Engineer: The target is N-acetylmuramoyl-L-alanine amidase from Enterobacteriaceae, possibly a single domain of it: MPRLNRQIQALIPLAKDIIARYHIKPENVVAHADIAPQRKDDPGPLFPWQQLAQQGIGAWPDAQRVNFYLAGRAPHTPVETASLLELLARYGYDVKPDMTPREQRRVIMAFQMHFRPTLYNGEADAETQAIAEALLEKYGQD

The starting binder is an antibody Fv, numbered sequentially along each chain: VH: QVQLQESGPGLVAPSQSLSITCTVSGFELKFRNMNWVRQPPGKGLEWLGMILRSGAVLYNSALKSRLSISKDNSKSQVFLKMNSLHTDDTARYYCARSRARGIAYWGQGTTLTVSS VL: DIVLTQSPASLSASVGETVTITCRASGNIGNLDAWYQQKQGKSPQLLVYYADNPADGVPSRFSGSGSGTQYSLKINSLQPEDFGSYYCQHSSSPQVTFGGGTKLEIK

Folding the sequences together gives this model.
């Protein structure tokens, strides 16, 4: 924890400088697992994406919009995997046609490690879908 | 090209039920959220509900006891059903697709008149 | 449930004028305000989402602003095609609500 906090503190001014110089949109501030979910897991579920977003670094969904899209369902209520994967593809995750169930779980797990790190089991559920909906609403292109 | 077409009965007696169908094309209904909105003659817009891509439905709380929204993804159809019609339910009924932000694609609407 | 009060209900203005339409929410809606234009006999069209973001293809003379409970749509240099009705809208859980509308008429 202390070493990770120092690394994050050093990261913040560097990341802000790069974002400002290259006009990087919040949704384009991503990690290796977000880009290459089949091969990489870094930086993992403990990386402080929410705290970084509060500093203007990267994307984070609005909680009230997640609650709206949850639509009164229990968070772990199953949803159709194809429907969730389409949302993740529109957001920018690498979703290919004809992925195996394992490949599908890897994409979902990468998304969860970033935006729902409390449970990154790779299962398509209502809360994961609601988070994806909220992100597309806030940052997506139509 | 995105198209939405509402089809309904036109005229219905009070106390009866309404069924309106929205047929869509140019996109797959399984991947999009859909709204129903109505507009009484000379009055403003009233949101009726939204069916999410998952099939979950959010309803206008004032009308929830009388409304049912469903869909058939394979037929590209969204359905609005409303029971116990009153003359105040006379309106133009729209189906509309949400974009990521806002309700951007609207059908032309279909008029329902509730009259004896 | 959050109620939107739109004012004025009706407004007369000349081509070339600048007008502002306001929307007051009965509770904080954050940036979840949107604006729609509806011309006579036509379907509504999205103008502004997320309080101040113009929709694709919307002329730059339309701008939204506001936060919390107070929101505005400003139309600079009115054109003949801008006359019609305008609606604000919010999406707070679990409801979507429209304002009562503002009819913008040529003077």
């Amino acid at each position: 924890m202390p070493r990770l906090n120092r690394q994050i503190q050093a990261l913040i001014p560097l990341a802000k400088d790069i974002i400002a110089r290259y006009h990087i949109k919040p949704e384009n501030v991503v990690a290796h697992a977000d880009i290459a979910p089949q091969r990489k897991d870094d930086p993992g579920p403990l990386f402080p994406w929410q705290q970084l977003a509060q500093q203007g670094i990267g994307a984070w969904p609005d909680a009230q919009r997640v609650n709206f899209y949850l639509a009164g369902r229990a968070p772990h209520t199953p949803v159709e995997t194809a429907s969730l994967l389409e949302l993740l593809a529109r957001y920018g995750y690498d979703v290919k046609p004809d992925m195996t169930p394992r490949e599908q779980r890897r994409v979902i797990m990468a998304f969860q490690m970033h935006f729902r790190p409390t449970l990154y089991n790779g299962e398509a559920d209502a809360e994961t879908q609601a988070i994806a909906e909220a992100l597309l609403e806030k940052y997506g292109q139509d | 090209q995105v198209q939405l077409q509402e089809s309904g009965p036109g005229l219905v007696a009070p106390s009866q039920s309404l069924s309106i169908t929205c047929t869509v094309s140019g996109f797959e209904l399984k991947f999009r959220n859909m709204n129903w909105v109505r507009q009484p003659p000379g009055k403003g817009l009233e949101w009726l509900g939204m069916i999410l891509r998952s099939g979950a439905v959010l309803y206008n709380s004032a009308l929830k006891s009388r409304l049912s929204i469903s869909k058939d993804n394979s037929k590209s159809q969204v359905f609005l059903k409303m029971n116990s019609l009153h003359t105040d339910d006379t309106a133009r009924y729209y189906c509309a697709r949400s974009r990521a932000r806002g309700i951007a694609y609207w059908g032309q609407g279909t008029t329902l008149t509730v009259s004896s | 449930d959050i109620v939107l009060t739109q004012s004025p209900a009706s407004l007369s203005a000349s081509v070339g004028e600048t007008v502002t339409i306001t929307c007051r929410a009965s509770g904080n809606i954050g940036n979840l305000d949107a604006w729609y234009q509806q011309k006579q006999g036509k379907s509504p069209q999205l103008l502004v989402y997320y309080a101040d973001n113009p929709a694709d293809g919307v002329p730059s003379r339309f701008s939204g602003s506001g936060s919390g409970t107070q929101y505005s749509l400003k139309i600079n240099s009115l054109q003949p095609e801008d006359f019609g009705s305008y609606y604000c809208q919010h999406s707070s859980s679990p409801q979507v609500t429209f304002g009562g509308g503002t009819k913008l008429e040529i003077k």

How does it sit?

Analyst: All structures and binding outcomes here are computational estimates, and none has been measured. Residues marked heavy or light are the binder's, and the rest are the target's. Heavy M50, L52 and L58 and light V96 gather around F68 and Y69. Heavy R53 forms a salt bridge with E133, CDR-H3 reaches E137 and the terminal D142, and light L32 lies against Q64 and R65.

Engineer: What does heavy N33H + light S93N do?

Analyst: Heavy N33 hydrogen-bonds to E133, and light S93 rests on F68. The mutant is computed to be favorable and becomes the parent. Heavy H33 keeps the bond and adds packing on Y69, while light N93 bonds to N67. Histidine may suit a spot between an acid and an aromatic ring, though either mutation could supply the gain.

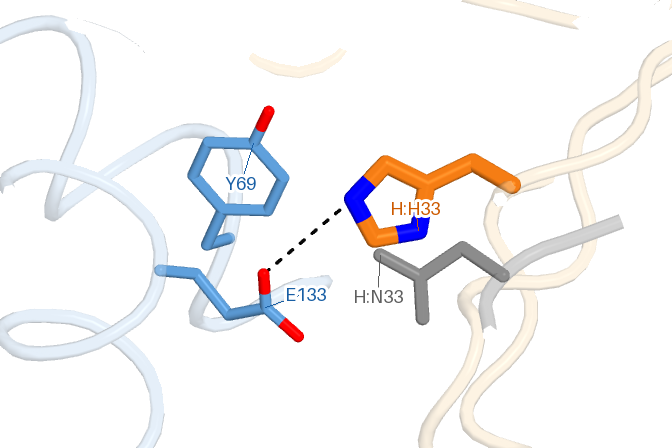
Heavy N33H near Y69 and E133, with the old side chain gray, the new one orange and target residues blue. Here and below, any dashes link polar atoms that lie close in one sampled model; the text follows the consensus of the predictions, so the two can differ.

Engineer: And heavy L58W + heavy A100R?

Analyst: Heavy L58 lies against F68 and A71. Heavy A100 touches E137 and shares a backbone bond with D142. The pair is computed to be neutral, so the parent stays. The pose changes, with heavy W58 on E86 and R90 and the heavy R100 backbone bonded to G140, apparently an equivalent trade.

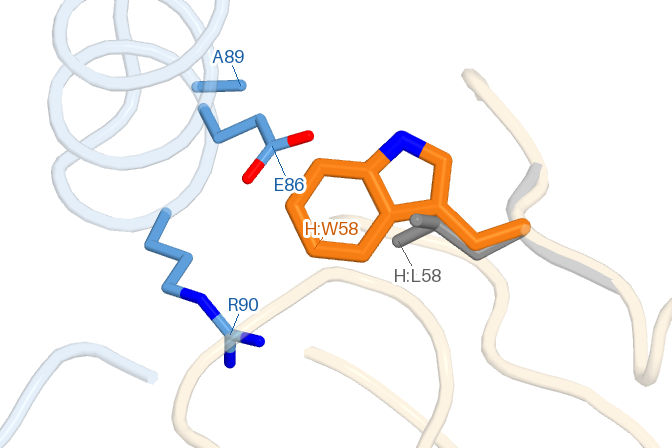
Heavy L58W with E86, A89 and R90, the old binder overlaid on the new pose.

Engineer: How about heavy S54P + heavy R101N?

Analyst: Heavy S54 only grazes S83 and Q129, as heavy R101 does E137 and K138. Together the mutations are computed to be favorable, and both carry forward. Heavy P54 packs against Q129 and E133, heavy N101 stays peripheral, and light Y50 settles on E137. Proline may fill the gap and stiffen CDR-H2, but its share is not isolated.

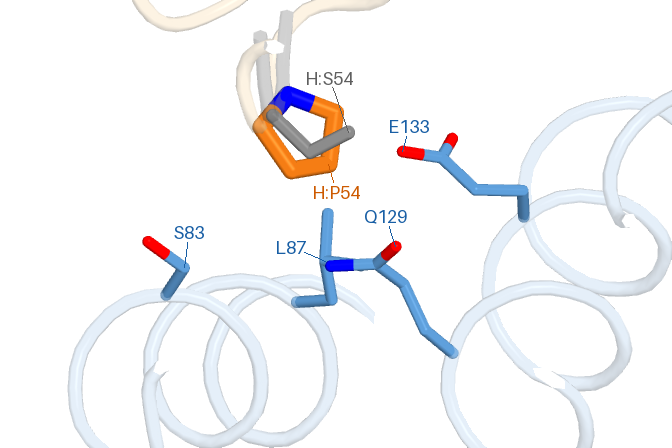
Heavy S54P beside S83, L87, Q129 and E133.

Engineer: What comes of heavy F31R + heavy A100R?

Analyst: Heavy F31 leans on R90, while heavy A100 now just brushes R65, Y69 and E137. The computed effect is neutral, and neither is kept. Heavy R100 bonds to the backbone of E137, K138 and G140, but heavy R31 puts positive charge against R90. Repulsion may offset the new bonds.

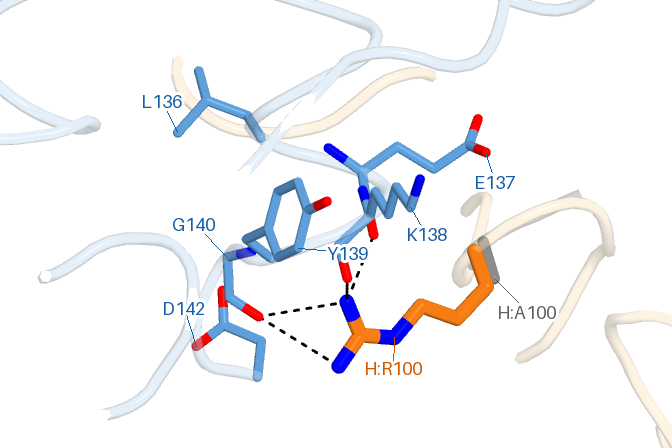
Heavy A100R with the stretch from L136 to G140, and D142.

Engineer: And heavy P54Y + light L32F?

Analyst: Heavy P54 sits on Q129 and E133, light L32 on Q64 and R65. This is computed to be neutral, leaving the parent in place. Heavy Y54 reaches S83 and L87 and bonds to E86, and light F32 adds D62. However, heavy K30 loses its salt bridge with E86 and heavy R53 its packing on E133, so the larger rings seem to exchange one set of contacts for another.

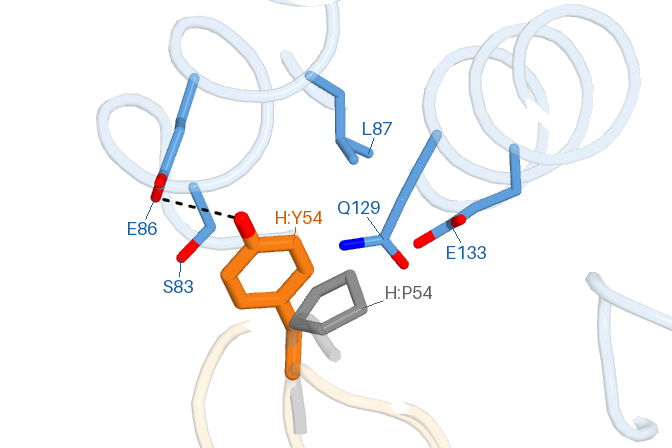
Heavy P54Y among S83, E86, L87, Q129 and E133.

Engineer: What about light L32I + light S91R?

Analyst: Light L32 covers Q64 and R65, and light S91 makes a backbone hydrogen bond with R65. The mutant is computed to be strongly unfavorable and is dropped. No reliable pose emerges, so any reason is conjecture, but an arginine could crowd and repel R65.

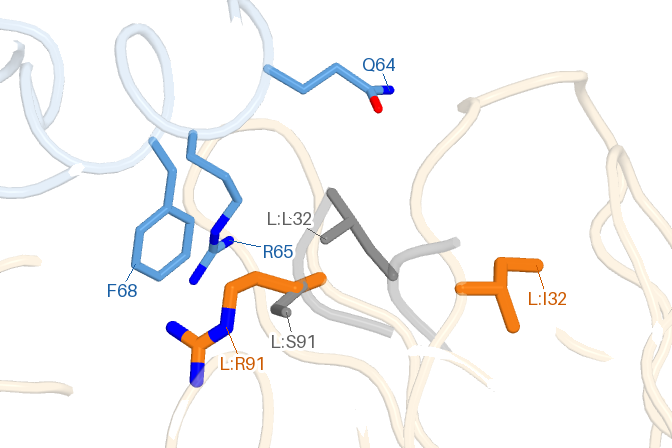
Light S91R and light L32I near Q64, R65 and F68, overlaid on the parent's pose.

Engineer: And light L32S + light Q95R?

Analyst: Light L32 has those same contacts, and light Q95 hardly reaches F68. Computed to be highly unfavorable, this pair is discarded too. The binding arrangement is uncertain. Serine may remove useful nonpolar surface, or the added charge may disturb CDR-L3.

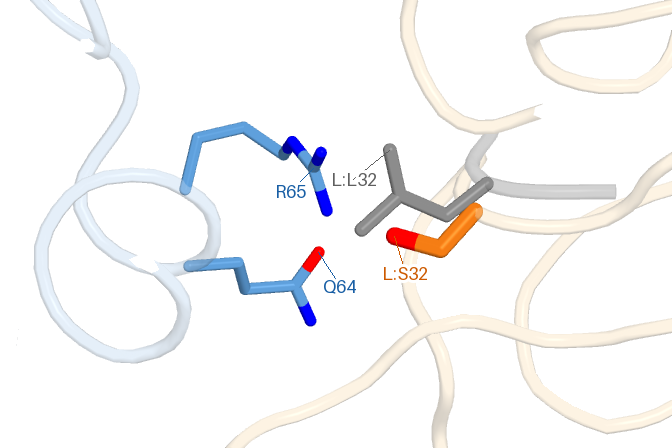
Light L32S next to Q64 and R65.

Engineer: How does heavy R53M + light Q95I fare?

Analyst: Heavy R53 packs on L87 and E133 and forms salt bridges with E133 and D142, despite nearby R90. Light Q95 skims F68. The change is computed to be very unfavorable, and the parent stands. Heavy M53 retains only L87, heavy H33 loses its bond to E133, and light I95 remains marginal. The loss of charge pairing is the likeliest cause.

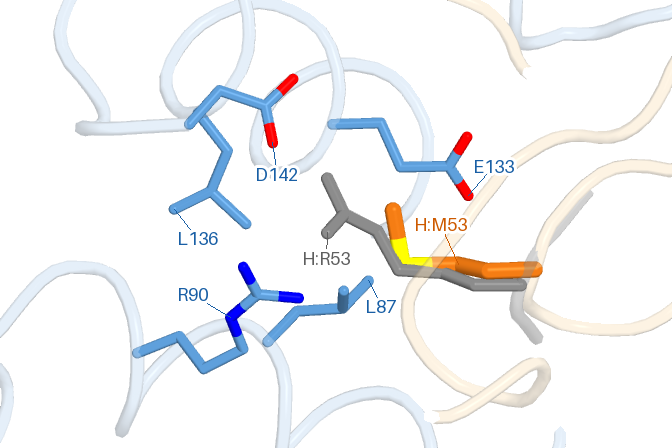
Heavy R53M with L87, R90, E133, L136 and D142.

Engineer: What of heavy L52R + light S91D?

Analyst: Heavy L52 rests against Y69, and light S91 has its backbone bond to R65. The result is computed to be sharply unfavorable, so neither is adopted. There is no trustworthy pose to explain it. Both put charge beside the aromatic patch, where burying it may be costly even with R65 near the aspartate.

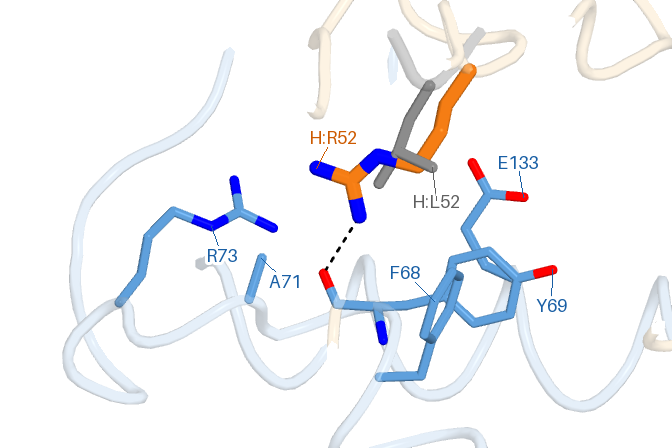
Heavy L52R amid F68, Y69, A71, R73 and E133.

Engineer: And heavy F31Q + light P94N?

Analyst: Heavy F31 lies on R90, and light P94 is at the fringe of N67 and F68. These are computed to be neutral and are not retained. Heavy Q31 scarcely meets R90, while light N94 adds faint contact with A71 and G72. Both positions seem fairly tolerant.

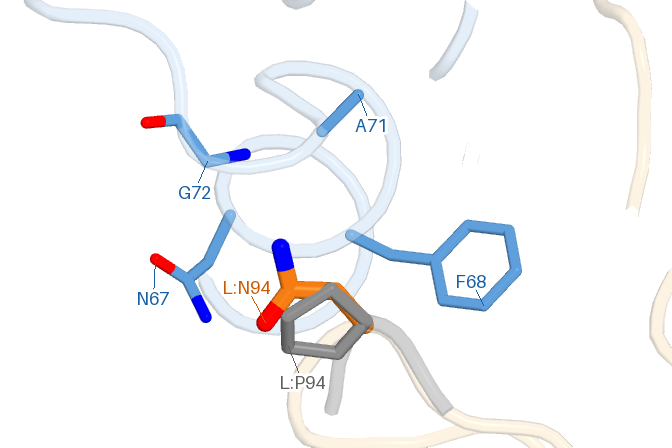
Light P94N alongside N67, F68, A71 and G72.

Engineer: What happens with heavy L58Y + light N28R?

Analyst: Heavy L58 packs against F68 and A71, and light N28 grazes Q64. This mutant is computed to be markedly unfavorable and is set aside. Heavy Y58 keeps the packing and bonds to the F68 backbone, light R28 finds no stable partner, and light V96 loses F68. These small shifts do not readily explain so large a drop.

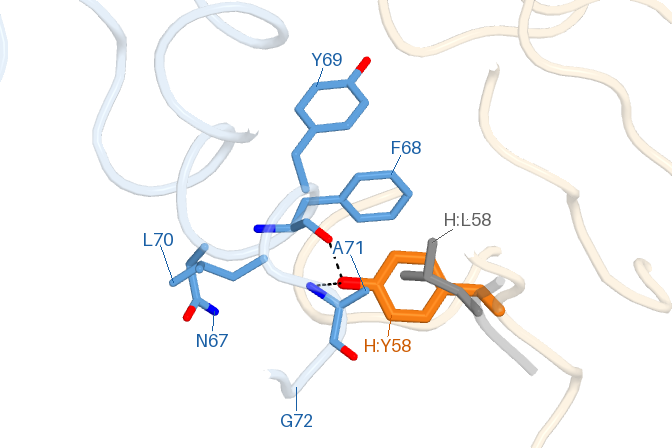
Heavy L58Y with the segment from N67 to G72.

Engineer: And heavy A100R + light S92W?

Analyst: Heavy A100 only brushes R65, Y69 and E137, and light S92 barely reaches Q64. The combination is computed to be favorable and becomes the parent. Heavy R100 bonds to the backbone of E137, G140 and D142. Light W92 takes over packing on Q64 from light L32 and adds a backbone bond, while light S91 gains a bond to R65 and light P94 meets F68. Arginine plausibly suits the exposed carbonyls at the helix end, but both earlier mutants containing it were neutral, so its partner mutation probably matters.

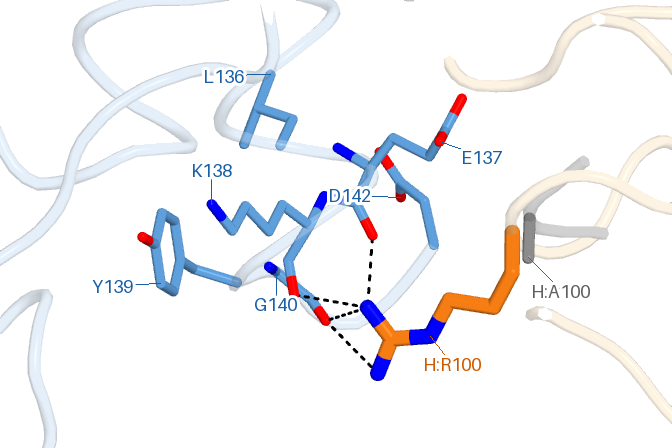
Heavy A100R beside L136 through G140, and D142.

Engineer: How about heavy R32Y + heavy N101S?

Analyst: Heavy R32 forms a salt bridge with D142 but lies near R90, and heavy N101 skims R65 and E137. The pair is computed to be unfavorable and is left out. Heavy Y32 only grazes R90, and heavy S101 stays peripheral. Heavy R99 gains a salt bridge with D142 but loses its packing and backbone bond there. The original bridge may be worth more than relief from R90's charge.

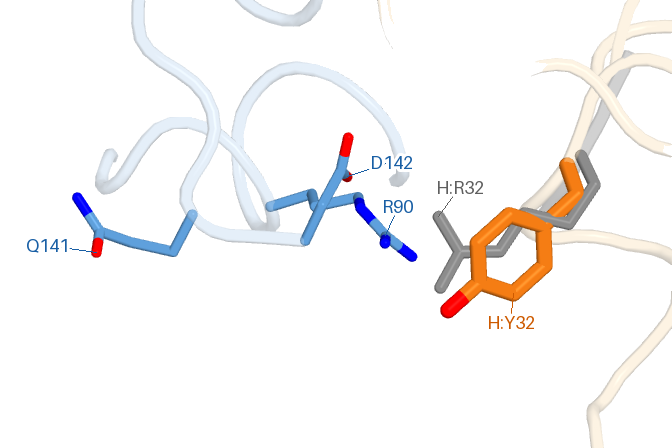
Heavy R32Y near R90, Q141 and D142.

Engineer: And heavy S98V + heavy R100K?

Analyst: Heavy S98 has no lasting target contact, while heavy R100 holds E137, G140 and D142. This is computed to be unfavorable, so the parent remains. Heavy K100 makes the same contacts, and heavy V98 makes none. Light S91 loses a bond to R65, and light N93 replaces light P94 on F68. The cause is unclear, though a subtle change in CDR-H3 shape is possible.

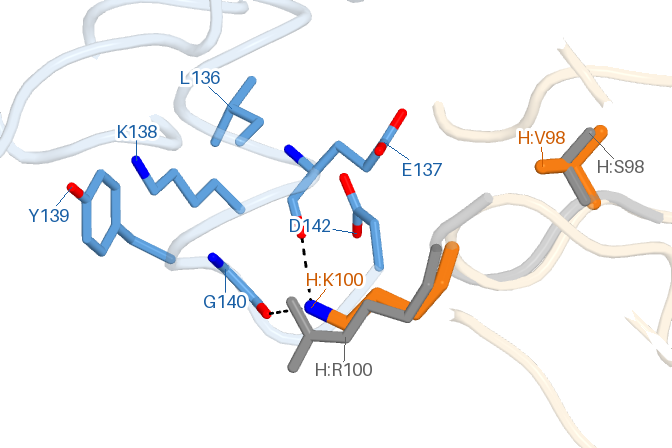
Heavy R100K and heavy S98V with L136 through G140, and D142.

Engineer: Which design is best overall?

Analyst: It carries heavy N33H + S54P + A100R + R101N and light S92W + S93N. It is computed to be far more favorable than the start, with a confidently predicted interface: VH: QVQLQESGPGLVAPSQSLSITCTVSGFELKFRHMNWVRQPPGKGLEWLGMILRPGAVLYNSALKSRLSISKDNSKSQVFLKMNSLHTDDTARYYCARSRRNGIAYWGQGTTLTVSS VL: DIVLTQSPASLSASVGETVTITCRASGNIGNLDAWYQQKQGKSPQLLVYYADNPADGVPSRFSGSGSGTQYSLKINSLQPEDFGSYYCQHSWNPQVTFGGGTKLEIK

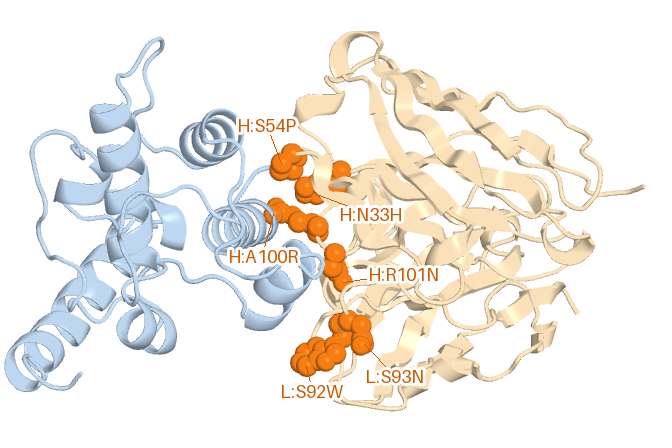
The final complex, with the target pale blue, the binder pale orange and the side chains changed from the start as orange spheres.

Engineer: What does this target want from a binder?

Analyst: The predictions favor nonpolar cover for F68 and Y69 from heavy M50, L52 and L58 and light V96. Around E133 and the acidic tail, they favor arginines at heavy 32, 53 and 100, with heavy H33 bonding and heavy P54 packing against E133. At Q64 and R65, they favor a small light S91, a broad light W92 and leucine or phenylalanine at light 32.

They disfavor mutants that remove the salt bridges of heavy R32 or R53, or add charge at heavy 52 or light 91 or 95. Larger rings at heavy 54 and 58 bring no predicted gain. Because every mutation comes paired with another, each of these preferences is an inference.